# Mutating a minibinder against the toxin RelE

The target was RelE, the toxin of a bacterial toxin-antitoxin pair known as an addiction module.

Target sequence: MRVVGKKTLDDFKRRHADVRSHVDAWTCEAEEAEWESPHDIKARYVTASFLTDNRVVFNLKGNSYRLDVKVNYLKKVVLIKRIGTHAEYNNWKF

The starting design was a helical minibinder of 94 residues: MKEKKKKLLKKILKFLEKESGIKITSPEEFLEAFIKVADNEELSDKINELFEFLFDNADKAFLLIVRDLYDDFGKLSPEEKKEKARKIFEEILQ

Here is the predicted structure of the unmutated complex.
């Protein structure tokens, strides 16, 4: 996939050093993957949440962090919408 | 399609002029405005809204040119920055 909005991830990694390796691993896997449907994501990320409008929420470093993305399966593009702690996630609107 | 892209590009231009305070009439002014806005972390939510609009409405090639300038800004040479800014600005003018 082509990942868009990596600056959001870079900014978060500066504030949260403990998640840095998990964010980097996710980014590498997403860039190497060719996801054709939510099934392809779910097969690798069993705890991911699938929302309307091709939104996907990943868990990073167990349940400590949430990564909210939008996916275009046809264009093979992933937009980083936001990343946050579990506490911040509780206040997100969808 | 061409009208939808023009509206998108005008929205990007208006955003950059508003948040940078720079009147944009050239690729050089576009790049200057882009740098000023991109370095402001308080604008990250607004920039994300613009990227979601691009994600939904722009072709992949244009989306990726804007992504390369924004996400990889610190990795680009001054020549690469100018080239990408020129490509974006030419798309705005047609």
């Amino acid at each position: 996939m082509r990942v868009v909005g990596k600056k959001t991830l870079d900014d978060f990694k500066r504030r949260h050093a403990d998640v840095r390796s998990h964010v980097d691993a996710w980014t590498c896997e997403a860039e190497e993957a060719e996801w054709e449907s939510p099934h392809d994501i779910k097969a690798r990320y069993v705890t991911a949440s699938f929302l309307t409008d091709n939104r996907v929420v990943f868990n990073l470093k167990g349940n400590s962090y949430r990564l909210d993305v939008k996916v275009n399966y046809l264009k093979k593009v992933v937009l980083i919408k936001r990343i946050g702690t579990h506490a911040e996630y509780n206040n997100w609107k969808f | 399609m061409k009208e939808k892209k023009k509206k998108l590009l005008k929205k990007i231009l208006k955003f950059l002029e508003k948040e940078s305070g720079i009147k944009i009439t050239s690729p050089e002014e576009f790049l200057e405005a882009f740098i000023k806005v991109a370095d402001n972390e308080e604008l990250s939510d607004k920039i994300n809204e613009l990227f979601e609009f691009l994600f939904d409405n722009a072709d992949k090639a244009f989306l990726l040119i804007v992504r390369d300038l924004y996400d990889d800004f610190g990795k680009l040479s001054p020549e690469e920055k100018k080239e990408k800014a020129r490509k974006i600005f030419e798309e705005i003018l047609q």

The site on RelE comprised strands bearing V4, V77 and L79, the basic residues R2, K70, K75 and K81, and a helix beginning just after G5.

All structures and mutation effects here were computed predictions, not measurements. Each mutant was built on, and compared with, the best design so far, called the parent sequence. Mutations always refer to the binder.

## 1. Y70I

Predicted binding to the target was impaired by Y70I. In the binder's fourth helix, Y70 had rested against target K7, which isoleucine only grazed. An aromatic ring probably covers lysine's long aliphatic stem better than a short, branched side chain can. The parent sequence was kept.

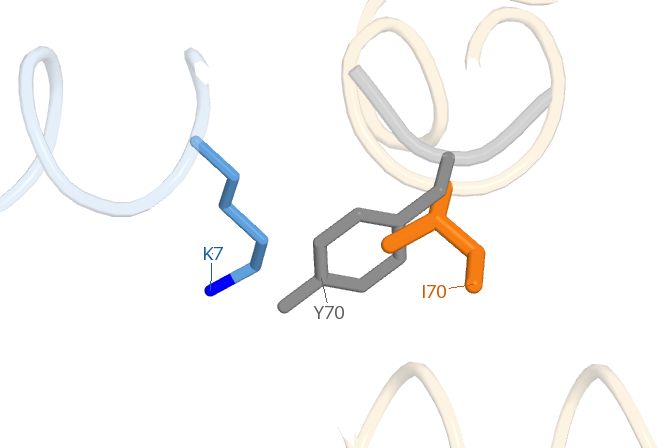
Y70I beside target K7, with the old side chain in gray, the new one in orange and the target in blue. Throughout, dashed lines are the polar contacts of just the one model drawn; the text follows the consensus of the predictions, so the two can differ.

## 2. R67W

R67W was modelled as an affinity-reducing change and was discarded. Despite lying near the like charge of target R2, binder R67 had hydrogen-bonded to the backbone of target V3. Tryptophan kept contact with target V4 and reached L79, but lost that bond, while binder F51 and E52 lost packing on those same residues. The bulky ring may have displaced its neighbors.

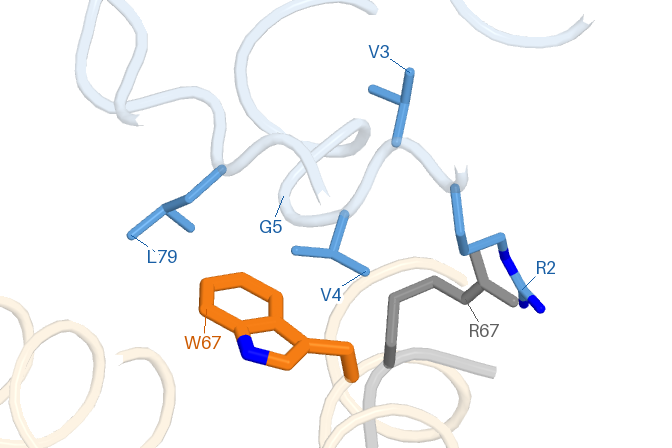
R67W with target R2, V3, V4 and L79.

## 3. E52L/Y70F

The computed effect of E52L/Y70F was highly unfavorable for binding. In the third helix, binder E52 had formed salt bridges with target K70 and K81, which leucine cannot make. That is a plausible cost, but the mutant could not be placed reliably, and losing the Y70 hydroxyl may also have mattered.

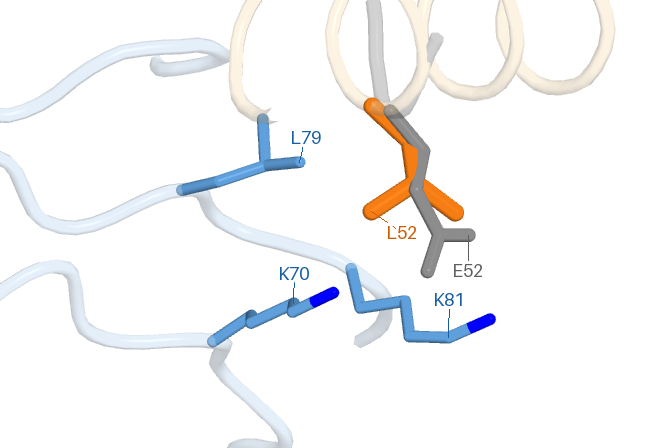
E52L with target K70, L79 and K81.

## 4. D56I/L63M

After D56I/L63M, predicted binding fell far below that of the parent sequence. Binder D56 had paired with target K70, and binder L63 had touched target V4. No dependable complex emerged, so removing an acid beside a lysine could not be separated from reshaping a hydrophobic contact.

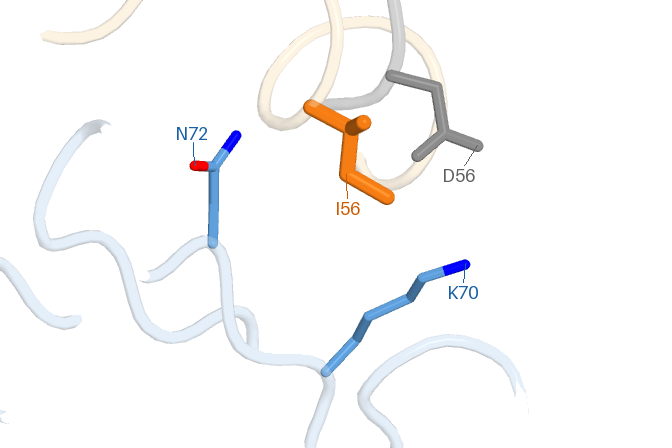
D56I with target K70 and N72.

## 5. K60Y/Y70A

The K60Y/Y70A mutant was predicted to engage the target much less strongly than the parent sequence. Binder K60 had lain against target V77 and hydrogen-bonded to the backbone of target K75. A rigid tyrosine may not manage both jobs, and alanine offers little to target K7, though the mutant's binding geometry was uncertain.

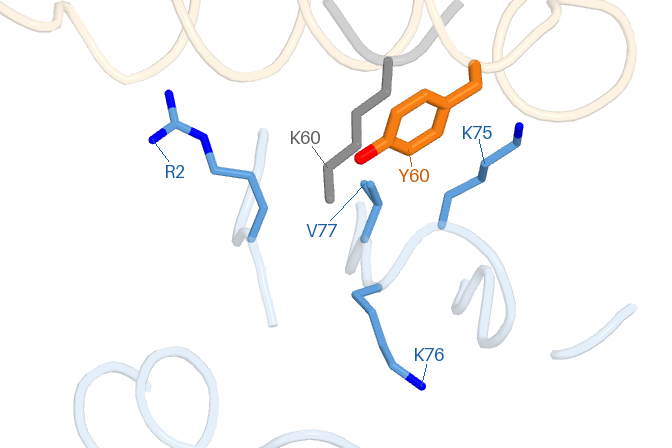
K60Y with target R2, K75, K76 and V77.

## 6. F55Y/L63F

F55Y/L63F produced much weaker predicted binding. Binder F55, in the third helix, had nestled among target K70, V71, N72, V77, V78 and L79. An added hydroxyl there, or a larger ring at 63, could have crowded the interface, but there was no trustworthy structure to show which. The starting design remained the parent sequence.

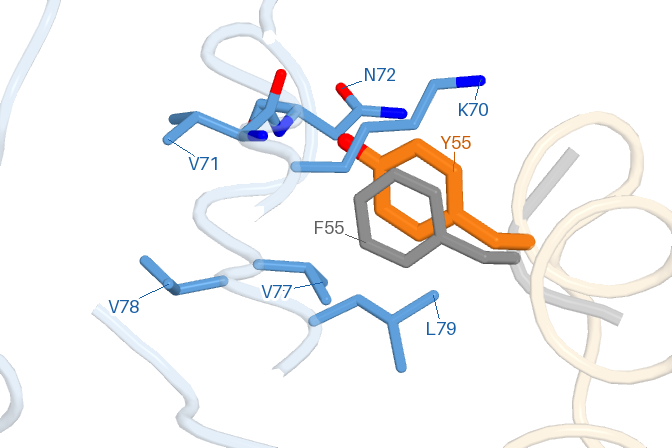
F55Y with target K70, N72, V77 and L79.

## 7. F51L/R86K

Predicted binding improved under F51L/R86K, and both mutations were carried forward. Binder F51 had leaned on target V4, whereas leucine only brushed V4, G5 and L79. Position 86, in the fifth helix, had no persistent target contact either way, and binder N48 lost its hydrogen bond to the target K81 backbone. These contacts did not explain the gain.

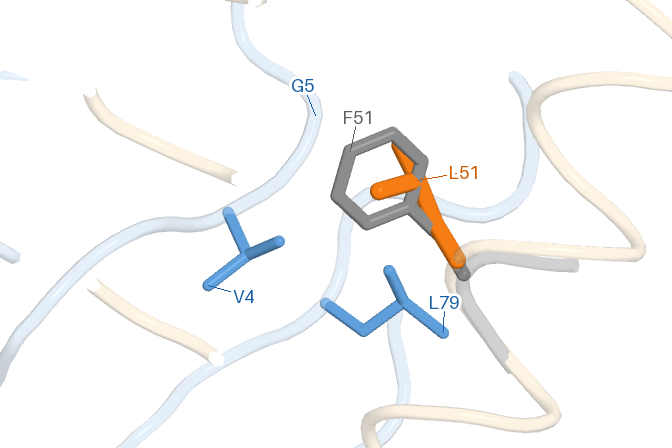
F51L with target V4, G5 and L79.

## 8. N48Y/R67W

N48Y/R67W was roughly affinity-neutral in the prediction and was not adopted. Binder N48 had hardly reached the target, but tyrosine met target L79 and hydrogen-bonded to T8 and the I80 backbone. Binder W67 again gave up the bond to target V3. Since R67W alone had hurt the earlier parent sequence, Y48 may have offset that cost.

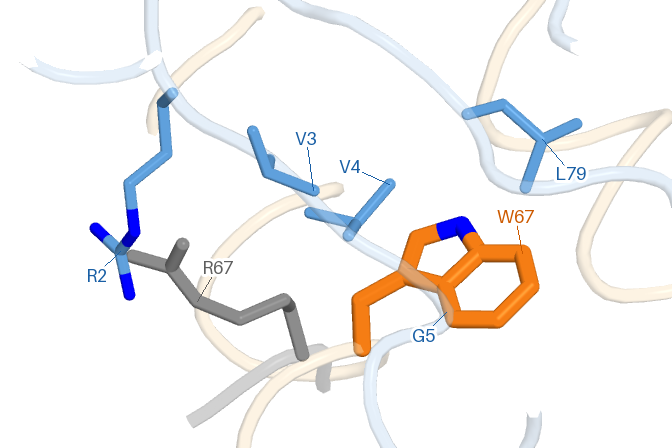
R67W with target V3, V4, G5 and L79.

## 9. A38Y/F62L

The computed effect of A38Y/F62L was favorable for binding, making this the new parent sequence. In the second helix, binder A38 had scarcely reached target K7, while tyrosine settled against it. Ring-on-lysine packing is an appealing explanation, although F62L, with no lasting target contact, could have contributed from within the binder.

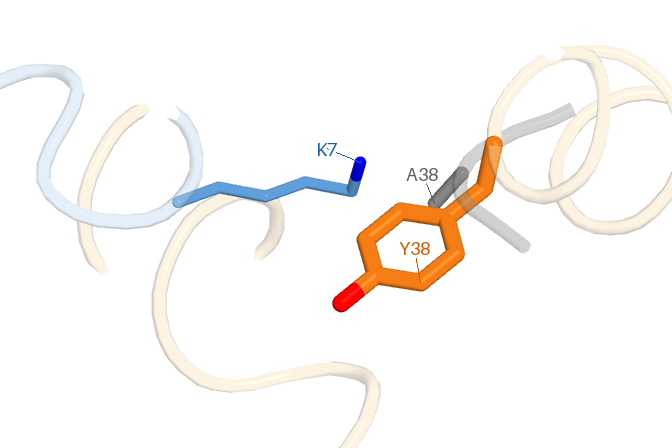
A38Y beside target K7.

## 10. F55A/L63Y

Predicted binding moved sharply downward after F55A/L63Y. Alanine removed the ring that had spanned the target strands around V71 and V78, while tyrosine put a larger, more polar group where leucine had met target V4. Either could have been damaging, and the complex could not be modelled with confidence.

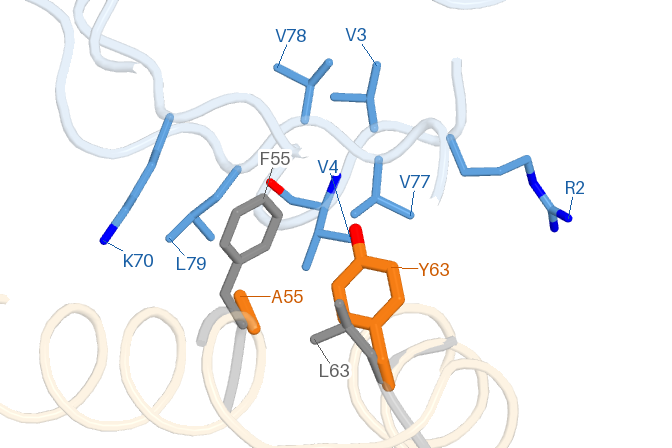
F55A/L63Y laid onto the earlier design's pose, with target V4, K70, V77 and L79.

## 11. F55L/L64Q

The F55L/L64Q mutant was expected to engage the target far less strongly than the parent sequence. Binder L55 retained target N72 and V77 but lost K70, V71, V78 and L79, and binder Q64 loosened the contact with target R2. Binder D56 also lost its salt bridge. Leucine seemed too small for this patch, although its effect was not isolated.

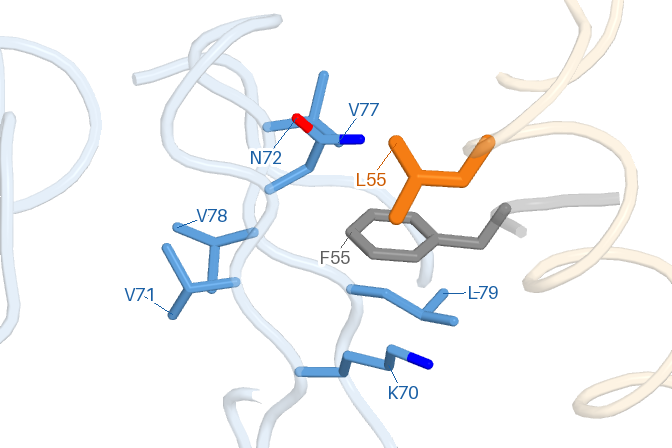
F55L with target K70, V71, N72, V77, V78 and L79.

## 12. Y70A/D71E

Y70A/D71E gave much weaker computed binding. Binder D71 had hydrogen-bonded to the backbone of target G5, K6 and K7, at the start of a helix, where exposed amides typically welcome a carboxylate. The longer glutamate lost the bond to K7, and A70 lost its side-chain contact there. Both changes thus loosened the hold on the same target residue.

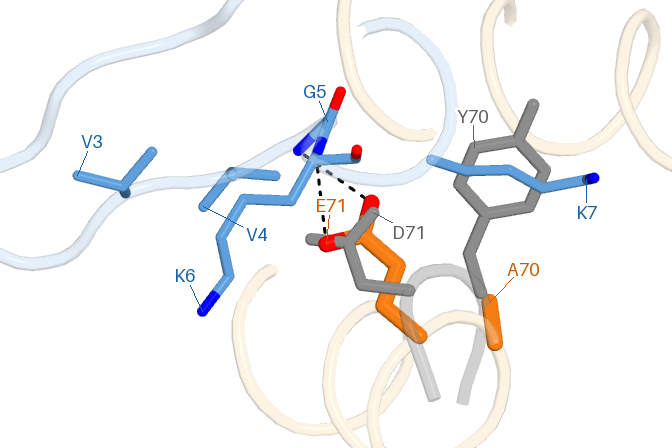
Y70A/D71E with target G5, K6 and K7.

## 13. F55L/L64F

Modelled binding was severely impaired under F55L/L64F. Binder F64 kept target R2 and added V77, but L55 again lost target K70, V71 and V78. As in the previous F55L mutant, binder K60 lost its bond to target K75 and its packing against V77. The repetition cast suspicion on F55L without proving it responsible.

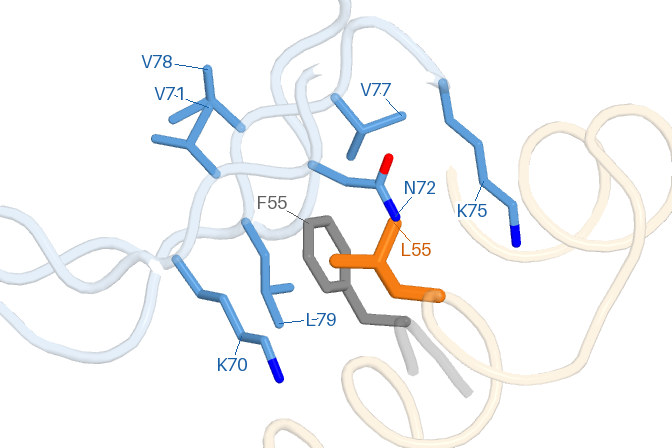
F55L with target K70, N72, K75, V77 and L79.

## 14. N48M

N48M was predicted to be an affinity-enhancing change and joined the parent sequence. In the third helix, asparagine had only skimmed target T8 and K81, whereas methionine lay against L79 and K81. Binder Y70 also gained contact with target G5. A flexible, nonpolar side chain probably suited the surface formed by a leucine and a lysine stem.

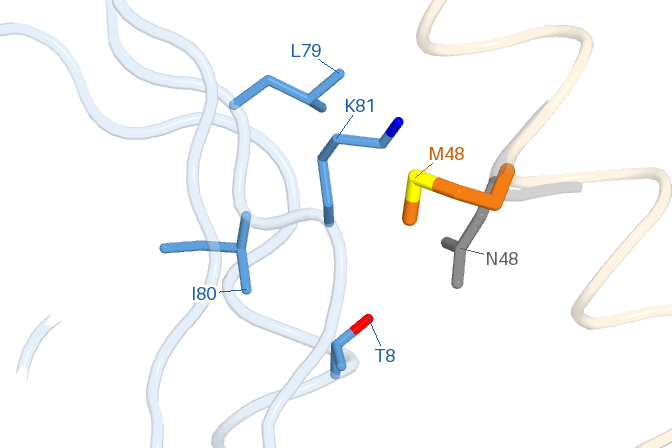
N48M with target T8, L79, I80 and K81.

## 15. L51I/D71E

The predicted effect of L51I/D71E was strongly unfavorable for binding. Binder position 51 remained only lightly engaged, while E71 again missed the target K7 backbone. Binder Y38 and M48 lost their packing too. The longer acid may have shifted the binder, though a beta-branched residue in the third helix could also have done so.

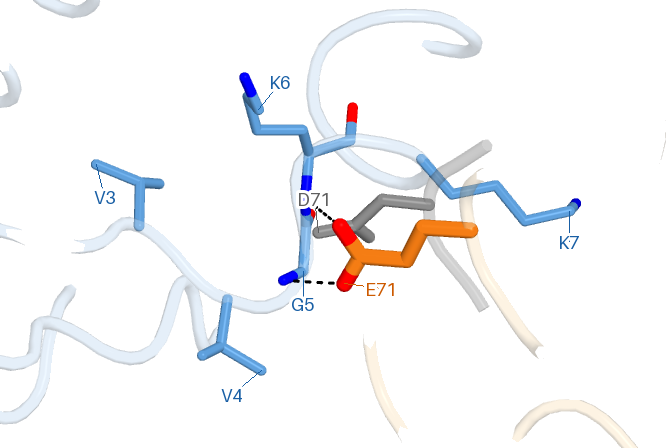
D71E with target G5, K6 and K7.

## 16. M48R/Y70F

After M48R/Y70F, modelled binding dropped steeply, and the parent sequence stood. Binder R48 hydrogen-bonded to the target K81 backbone but gave up methionine's packing and brought positive charge near a lysine. Binder F70 made only glancing contact with target K7, hinting that the tyrosine hydroxyl helped position the ring. Neither mutation was tested alone.

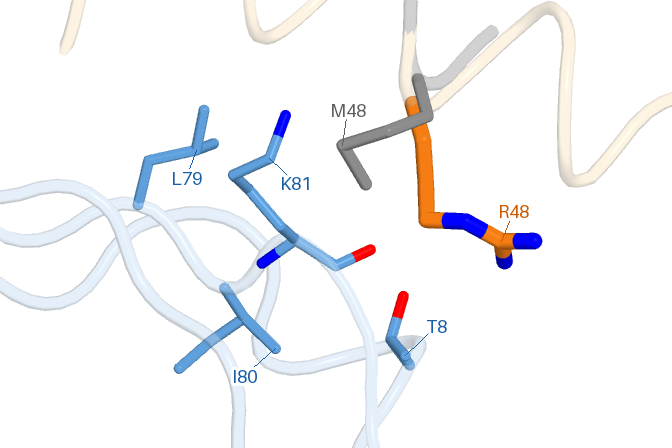
M48R with target T8, L79, I80 and K81.

## The final design and what RelE wants

The best design was mutant 14, carrying A38Y/N48M/F51L/F62L/R86K. It had a confidently modelled interface and far better predicted binding than the start.

Final sequence: MKEKKKKLLKKILKFLEKESGIKITSPEEFLEAFIKVYDNEELSDKIMELLEFLFDNADKALLLIVRDLYDDFGKLSPEEKKEKAKKIFEEILQ

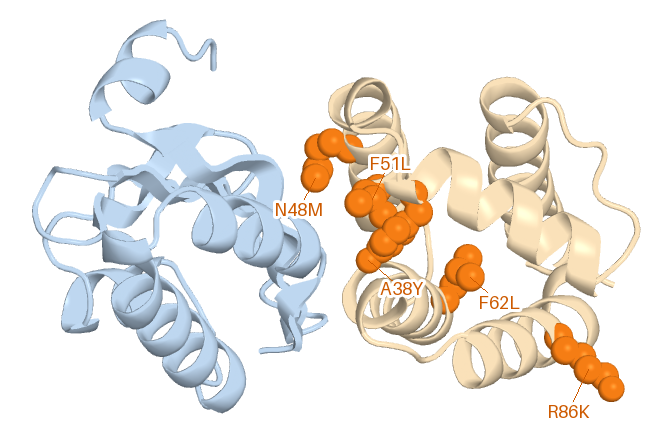
The final complex, with the target in pale blue, the binder in pale orange and side chains that differ from the start as orange spheres.

On the target's strands, the predictions favored phenylalanine at binder position 55 and methionine at 48, with acids at 52 and 56 to meet target K70 and, for E52, K81. At the start of the target's helix, they favored tyrosines at binder positions 38 and 70 against target K7, and a short aspartate at 71 for the backbone. Binder K60, L64 and R67 supplied long or nonpolar side chains along target V77, R2 and V4.

Single mutations supported methionine over asparagine at 48, arginine over tryptophan at 67 and tyrosine over isoleucine at 70. The other preferences, including L51, L62 and K86, rested on paired mutations and were less certain. With that caveat, the predictions argued against shrinking F55 or Y70, replacing the acids with hydrophobic residues, lengthening D71, enlarging L63 or putting a positive charge at 48.